A phenylalanine on a helix near the N terminus is the most distinctive residue of this site, with leucines to one side and glutamates and lysines to the other. The target is an O-methyltransferase from the Bacteroidota/Chlorobiota group, possibly a single domain of it, and the binder is a 63-residue minibinder. Everything said here about binding comes from computed structures and outcomes, not measurements.

Target sequence: MKDSNILDLPKLHFEIEAKSKEIGFTMPSDLFIGTLLKTLITSKPKSKIVELGTGIGLSLSWMIDGMDADSTLITIDNDPKLTEIAKSYFGTDQRVEIICTDASEWIKNYKGEQFDLVFADAWPGKYSETDEILELIKVGGFYIIDDMLAQPNWPEGHQENVNKLIEYLENREDFNLTKLNWSTGIIIATKRY

Starting binder: NNSDEAEKEKRERLTLLFLALYWKVKEYYELVAAGDPDNEDDIDLKRQLIRQAIKVIKEVAAE

In silico complex, binder last:
Amino acid sequence: MKDSNILDLPKLHFEIEAKSKEIGFTMPSDLFIGTLLKTLITSKPKSKIVELGTGIGLSLSWMIDGMDADSTLITIDNDPKLTEIAKSYFGTDQRVEIICTDASEWIKNYKGEQFDLVFADAWPGKYSETDEILELIKVGGFYIIDDMLAQPNWPEGHQENVNKLIEYLENREDFNLTKLNWSTGIIIATKRY
Amino acid sequence: NNSDEAEKEKRERLTLLFLALYWKVKEYYELVAAGDPDNEDDIDLKRQLIRQAIKVIKEVAAE
Repeated sequence: MKDSNILDLPKLHFEIEAKSKEIGFTMPSDLFIGTLLKTLITSKPKSKIVELGTGIGLSLSWMIDGMDADSTLITIDNDPKLTEIAKSYFGTDQRVEIICTDASEWIKNYKGEQFDLVFADAWPGKYSETDEILELIKVGGFYIIDDMLAQPNWPEGHQENVNKLIEYLENREDFNLTKLNWSTGIIIATKRY
Repeated sequence: NNSDEAEKEKRERLTLLFLALYWKVKEYYELVAAGDPDNEDDIDLKRQLIRQAIKVIKEVAAE
């Protein structure tokens, strides 16, 4: 069995990847987290989803590909250059709201319904405002994070941030936690109560 | 007119797709040339991505 044999790439995957390189946004292709997110979202009809860290829209394209017609997704990034490109691909999808704002402030001020899935790919919701975003997850909902294994490009001291987050999540009694030494290191957490 | 805009968008999409294909082929060649047996799965992945990029190019060109 080869996990690298991923056949269900979103239609726009290669265009967005090429655009990323064209503008100098050096994001590695993350097919593994993409197919995982798509798979989990497909299992949750009529789901409400948030992505913290839109980037240029690579992970977003996978998540949208997993959504049914009644699902909704909010994606947040503070970089207007990136969100404008993501909007050029997905801005006409009525299920998707792309917000250019500070994710830390968005998390603190959010008063809406809880989420079925949170993908935290930014500092807020992962290394800050963690309690706040976890409280926004429905019972049975997912908290998904990647980049949990050491990477060559990590700034000095970042391993300590990762270790603290893992210990924090391990000590939460209200989540079931699965840690995967797969891809860049993935944590899947499901809210119990 | 709308026909010219659609044809321009198609050309721009195909340009990006051929660039993506170029980078995948270059990465594949570099992995093969390195000769490191630990890269076998990465080489297989790059080959698969080349095939999928070609498929997408054909689909867009036929639209």

That phenylalanine is target Phe14, initially contacted by binder Ala20, Leu49, Gln52, Ala53 and Val56. The binder's first helix follows the target helix from Glu15 to Lys21, while its second reaches the target's N-terminal loop and Leu31. Mutations always refer to the binder, and each variant is compared with the template, meaning the best design so far.

## Variant 1

With p.Leu16Arg + p.Trp23Phe, predicted affinity decreases, and the template stays. Binder Leu16 and Trp23 both rest on target Ala18 in the template, with Trp23 also reaching Lys21. The variant cannot be placed reliably on the target, so its contacts offer no explanation.

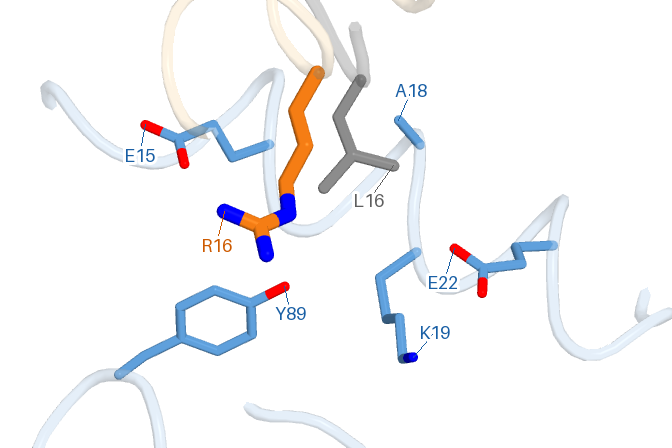
Close-up of p.Leu16Arg with target Glu15, Ala18 and Lys19, showing the old side chain in gray, the new one in orange and target residues in blue. Each close-up shows one of several predicted models, with close polar atoms joined by dashes; a bond that most other predictions lack is treated as absent in the text.

## Variant 2

Predicted affinity decreases for p.Leu17Met + p.Gln52Leu, which is dropped. Methionine keeps leucine's contact with target Glu15. Binder Gln52 lies against target Leu7 and Phe14 and hydrogen-bonds to the Ile6 backbone, whereas leucine only grazes Leu7 and Leu9. Binder Gln48 also loses its bond to that backbone. A looser hold on the loop may outweigh the contacts gained elsewhere.

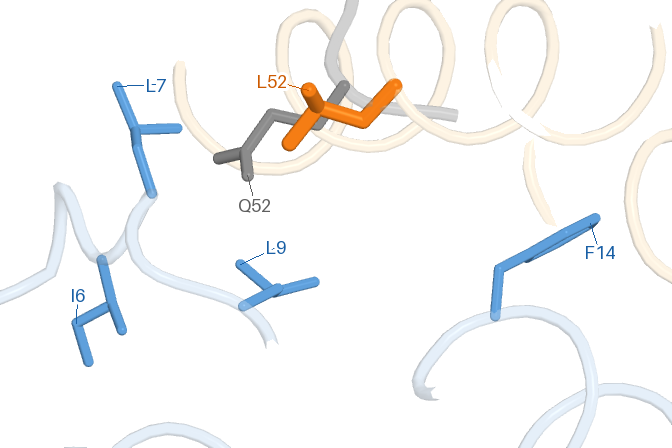
Position 52 in p.Gln52Leu, with target Ile6, Leu7, Leu9 and Phe14.

## Variant 3

For p.Arg13Ser + p.Leu16Asn, predicted affinity decreases, leaving the template unchanged. Binder Arg13 lies along target Glu15 and forms a salt bridge with it, which serine reduces to a hydrogen bond. Asparagine contacts target Glu15 in place of Ala18. Losing either the charge pair or the nonpolar contact could be responsible.

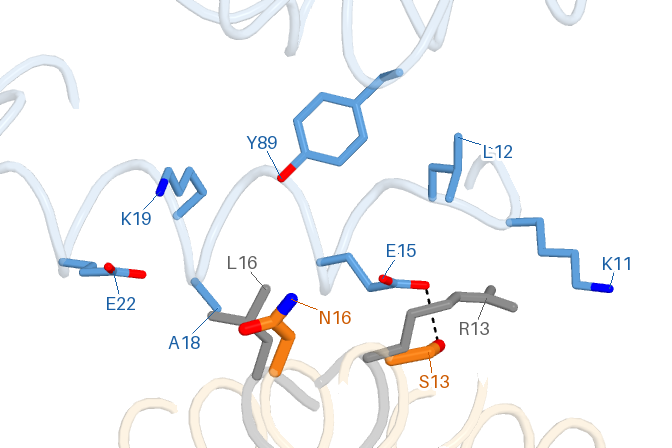
The p.Arg13Ser + p.Leu16Asn pair near target Lys11, Glu15 and Ala18.

## Variant 4

With p.Leu49Phe + p.Ala53Leu, predicted affinity increases, and this becomes the template. Binder Phe49 retains leucine's contacts with target Leu9, Phe14 and Leu31 and adds Leu7, while Leu53 takes alanine's place against Phe14. Larger nonpolar side chains plausibly fill this hydrophobic patch better, though their contributions cannot be separated. Binder Leu16 also gains contact with target Lys19 and Glu22.

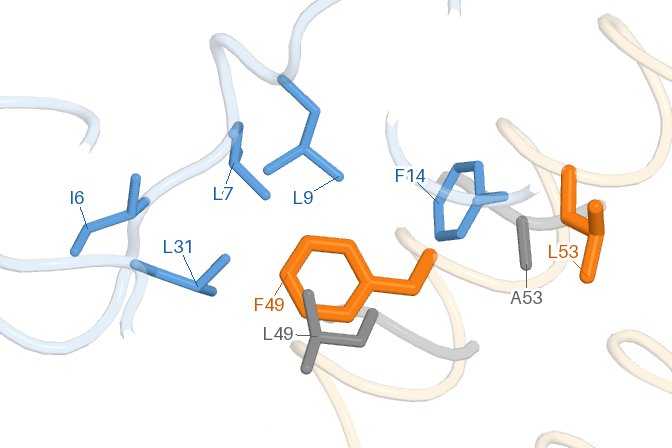
The p.Leu49Phe + p.Ala53Leu pair with target Leu7, Leu9, Phe14 and Leu31.

## Variant 5

The pair p.Thr15Arg + p.Val56Asn increases predicted affinity and is carried forward. Binder Thr15 has no consistent partner, but arginine forms a salt bridge with target Glu22, despite the nearby positive charge of Lys19. Position 56 only brushes target Lys11 and Phe14, before and after. The new salt bridge is the likelier cause, although it is not tested alone.

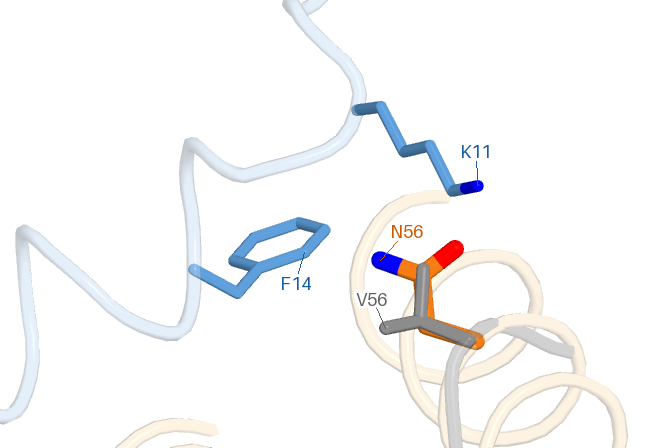
Position 56 in p.Val56Asn, beside target Lys11 and Phe14.

## Variant 6

With p.Leu17Tyr + p.Gln48Gly, predicted affinity decreases sharply, so the template is kept. Tyrosine preserves contact with target Glu15 and adds a hydrogen bond. Glycine, however, gives up glutamine's contact with target Leu7, and binder Phe49 loses target Leu31. Glycine also tends to destabilize helices, so a disturbed second helix is one possible explanation.

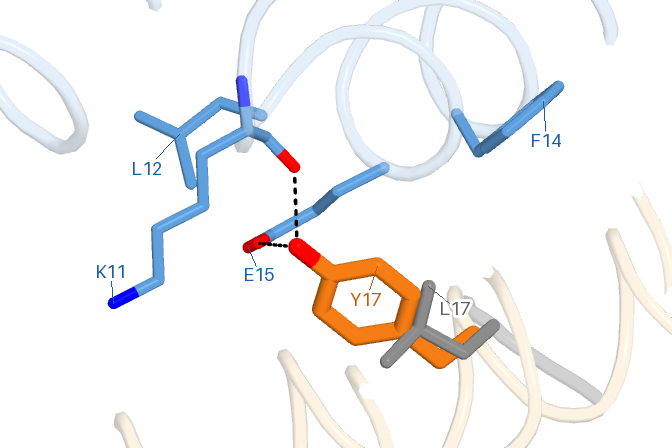
The p.Leu17Tyr mutation with target Leu12, Phe14 and Glu15.

## Variant 7

Predicted affinity is essentially unchanged by p.Leu45His + p.Gln52Leu, and neither is adopted. Binder Leu45 only skims the target's loop, while histidine settles against Asn5 and Leu7 and hydrogen-bonds to the Ile6 backbone. Binder Leu52 contacts target Leu7 and Phe14 but cannot keep glutamine's hydrogen bond, which in this template goes to the Leu7 backbone. One backbone bond may compensate for the other.

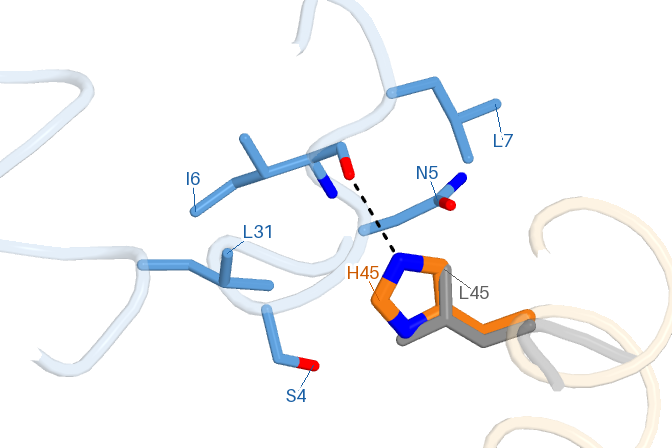
The p.Leu45His mutation beside target Asn5, Ile6 and Leu7.

## Variant 8

For p.Arg15His + p.Glu27Gln, predicted affinity decreases, and the template stands. The salt bridge from binder Arg15 to target Glu22 becomes a hydrogen bond from the shorter, mostly neutral histidine. Position 27 has only marginal contact with target Lys21 in either form, which points toward the lost arginine as the cause.

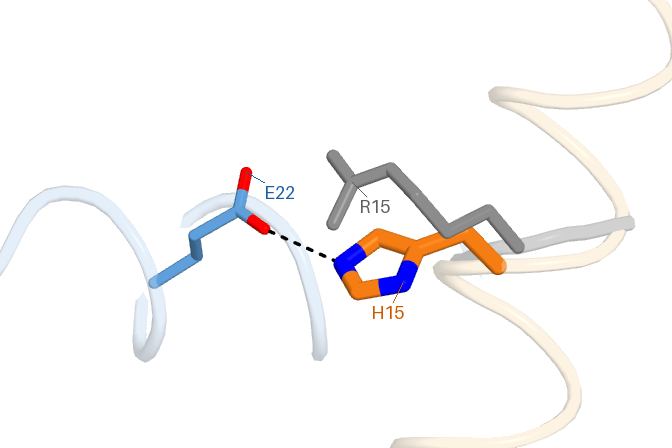
Position 15 in p.Arg15His, with target Glu22.

## Variant 9

The combination p.Arg13Lys + p.Leu17Ile decreases predicted affinity and is set aside. Both mutations are conservative, yet both loosen the hold on target Glu15. Lysine still touches it but forms no salt bridge, perhaps lacking arginine's reach, and the beta-branched isoleucine makes only glancing contact where leucine sits firmly.

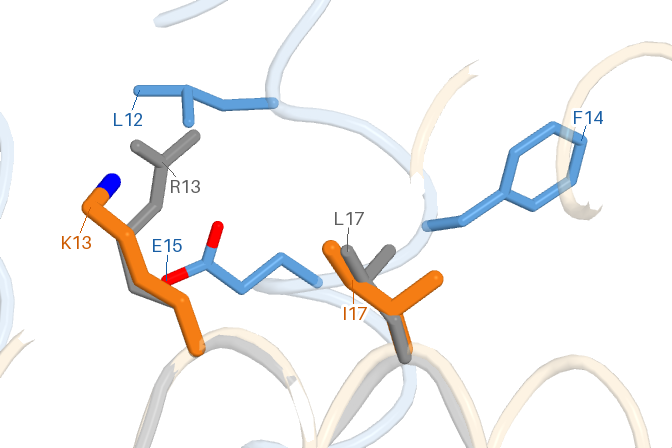
The p.Arg13Lys + p.Leu17Ile pair with target Leu12, Phe14 and Glu15.

## Variant 10

With p.Lys24Asn + p.Leu53Val, predicted affinity increases, giving a new template. Binder Lys24 contacts target Phe14 and forms a salt bridge with Glu17, whereas asparagine merely grazes Phe14. Valine stays against that ring, as leucine does. The contacts do not explain the gain, though smaller side chains might ease crowding around the ring.

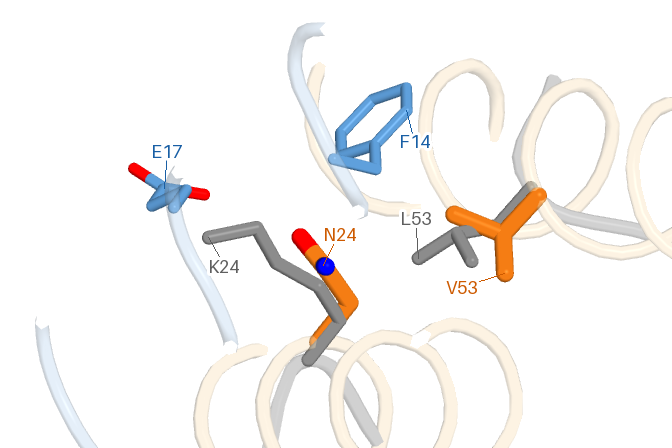
The p.Lys24Asn + p.Leu53Val pair with target Phe14 and Glu17.

## Variant 11

Predicted affinity decreases with p.Arg13Lys + p.Leu16Val, so neither is kept. Valine retains leucine's contacts with target Glu15, Ala18 and Lys19, while lysine again fails to form the salt bridge to Glu15. The repeated loss suggests that positive charge alone is not enough at binder position 13, although valine may also contribute.

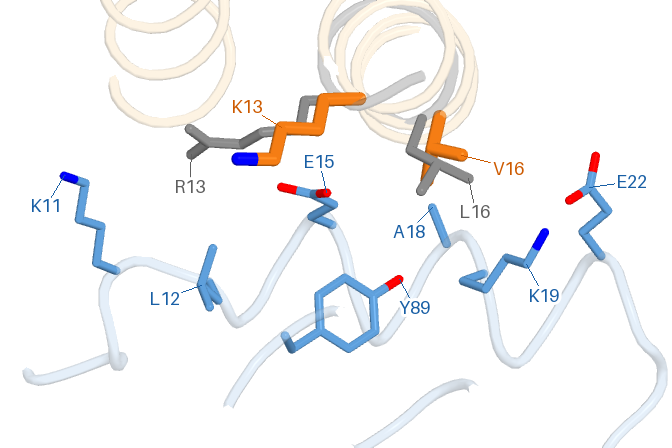
The p.Arg13Lys + p.Leu16Val pair near target Glu15, Ala18 and Lys19.

## Variant 12

For p.Leu16Ala + p.Val53Thr, predicted affinity decreases steeply, and the template remains. Binder Leu16 spans target Glu15, Ala18 and Lys19, but alanine scarcely reaches the first two. Threonine has roughly valine's shape, with a hydroxyl replacing a methyl, and largely loses contact with target Phe14. Weaker nonpolar packing on both binder helices probably accounts for the drop.

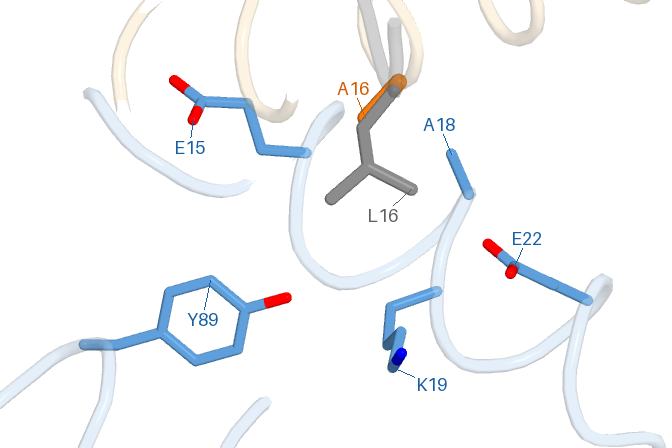
The p.Leu16Ala mutation with target Glu15, Ala18 and Lys19.

## Variant 13

The pair p.Leu17Phe + p.Ala20Val brings a large decrease in predicted affinity and is discarded. In the template, binder Leu17 sits against target Glu15 and Ala20 against Phe14. No dependable binding arrangement emerges for the variant. Extra bulk may hold the helices apart, but that is only an inference.

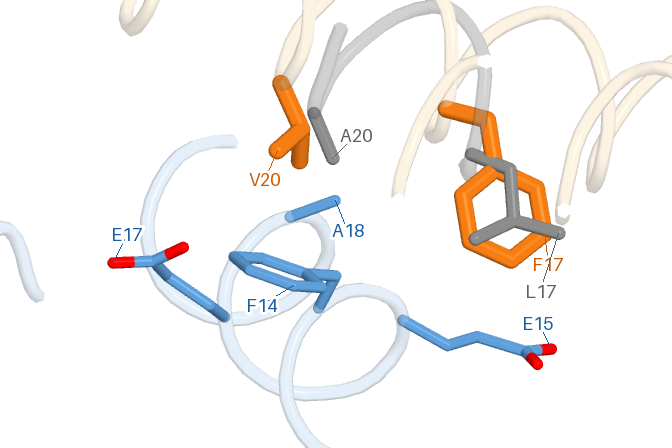
The p.Leu17Phe + p.Ala20Val pair with target Phe14, Glu15 and Ala18.

## Variant 14

With p.Leu19Ile + p.Glu27Arg, predicted affinity holds about level, and the template is retained. Isoleucine firms up leucine's faint contact with target Ala18. Arginine gives up the salt bridge between binder Glu27 and target Lys21 and finds no stable partner. Either the effects cancel or both positions matter little.

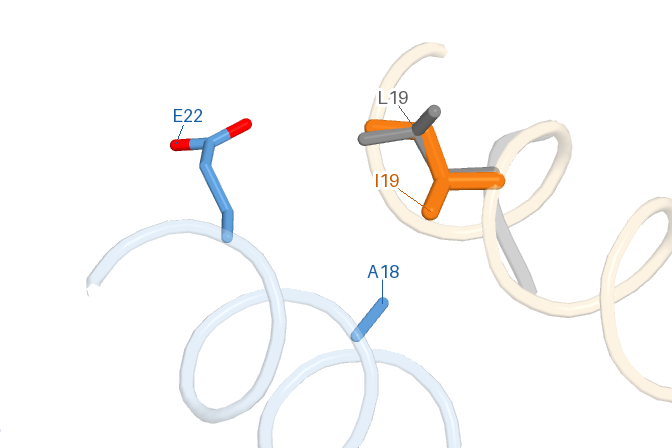
Position 19 in p.Leu19Ile, with target Ala18 and Glu22.

## Variant 15

Predicted affinity decreases greatly for p.Leu17Ala + p.Ala20Arg, which is not kept. The positions facing target Glu15 and Phe14 change again, and once more the modelled placement is unreliable. Enlarging binder Ala20 is common to this variant and variant 13, suggesting little room there, but position 17 also changes in both.

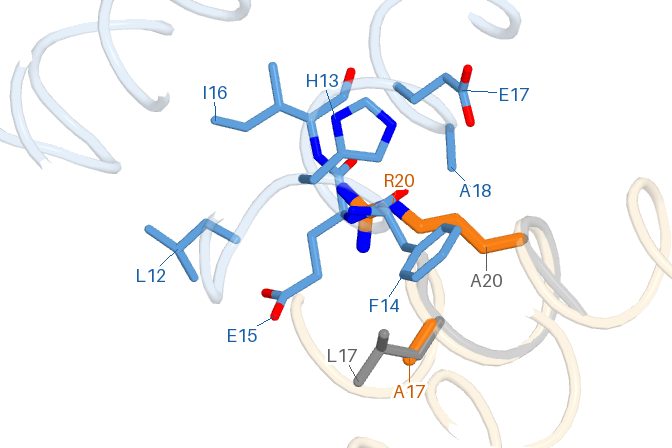
The p.Leu17Ala + p.Ala20Arg variant laid onto the template's pose, with target Phe14, Glu15 and Ala18.

## The resulting design

The best design overall is variant 10, which differs from the start by p.Thr15Arg + p.Lys24Asn + p.Leu49Phe + p.Ala53Val + p.Val56Asn. Its predicted affinity is far higher than the starting binder's, and its interface is modelled with confidence.

Final binder: NNSDEAEKEKRERLRLLFLALYWNVKEYYELVAAGDPDNEDDIDLKRQFIRQVIKNIKEVAAE

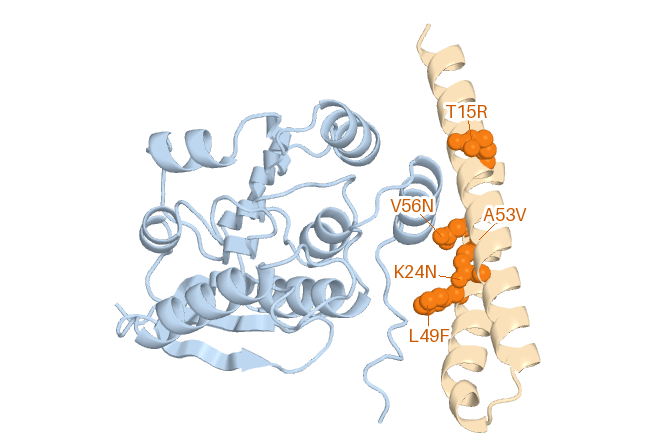
The whole final complex, with the target in pale blue, the binder in pale orange and side chains that differ from the start as orange spheres.

## What this target wants

The predictions favor nonpolar cover for target Phe14 and its neighboring leucines: an aromatic ring at binder position 49, a compact hydrophobe such as valine at 53, and alanine at 20. Binder Gln48 and Gln52 complete this patch against target Leu7 and Phe14, respectively.

Along the target helix, they favor leucines at binder positions 16 and 17, with arginines at 13 and 15 to pair with target Glu15 and Glu22. Salt bridges are not equally valuable, since predicted affinity rises in a variant lacking the one from binder Lys24 and holds in one lacking that from Glu27.

The predictions argue against replacing either arginine, enlarging binder Ala20, putting glycine at 48, shrinking Leu16 or making position 53 polar. Every variant that replaces binder Leu17 also has lower predicted affinity. Because all mutations come in pairs, these preferences are best supported where they recur with different partners.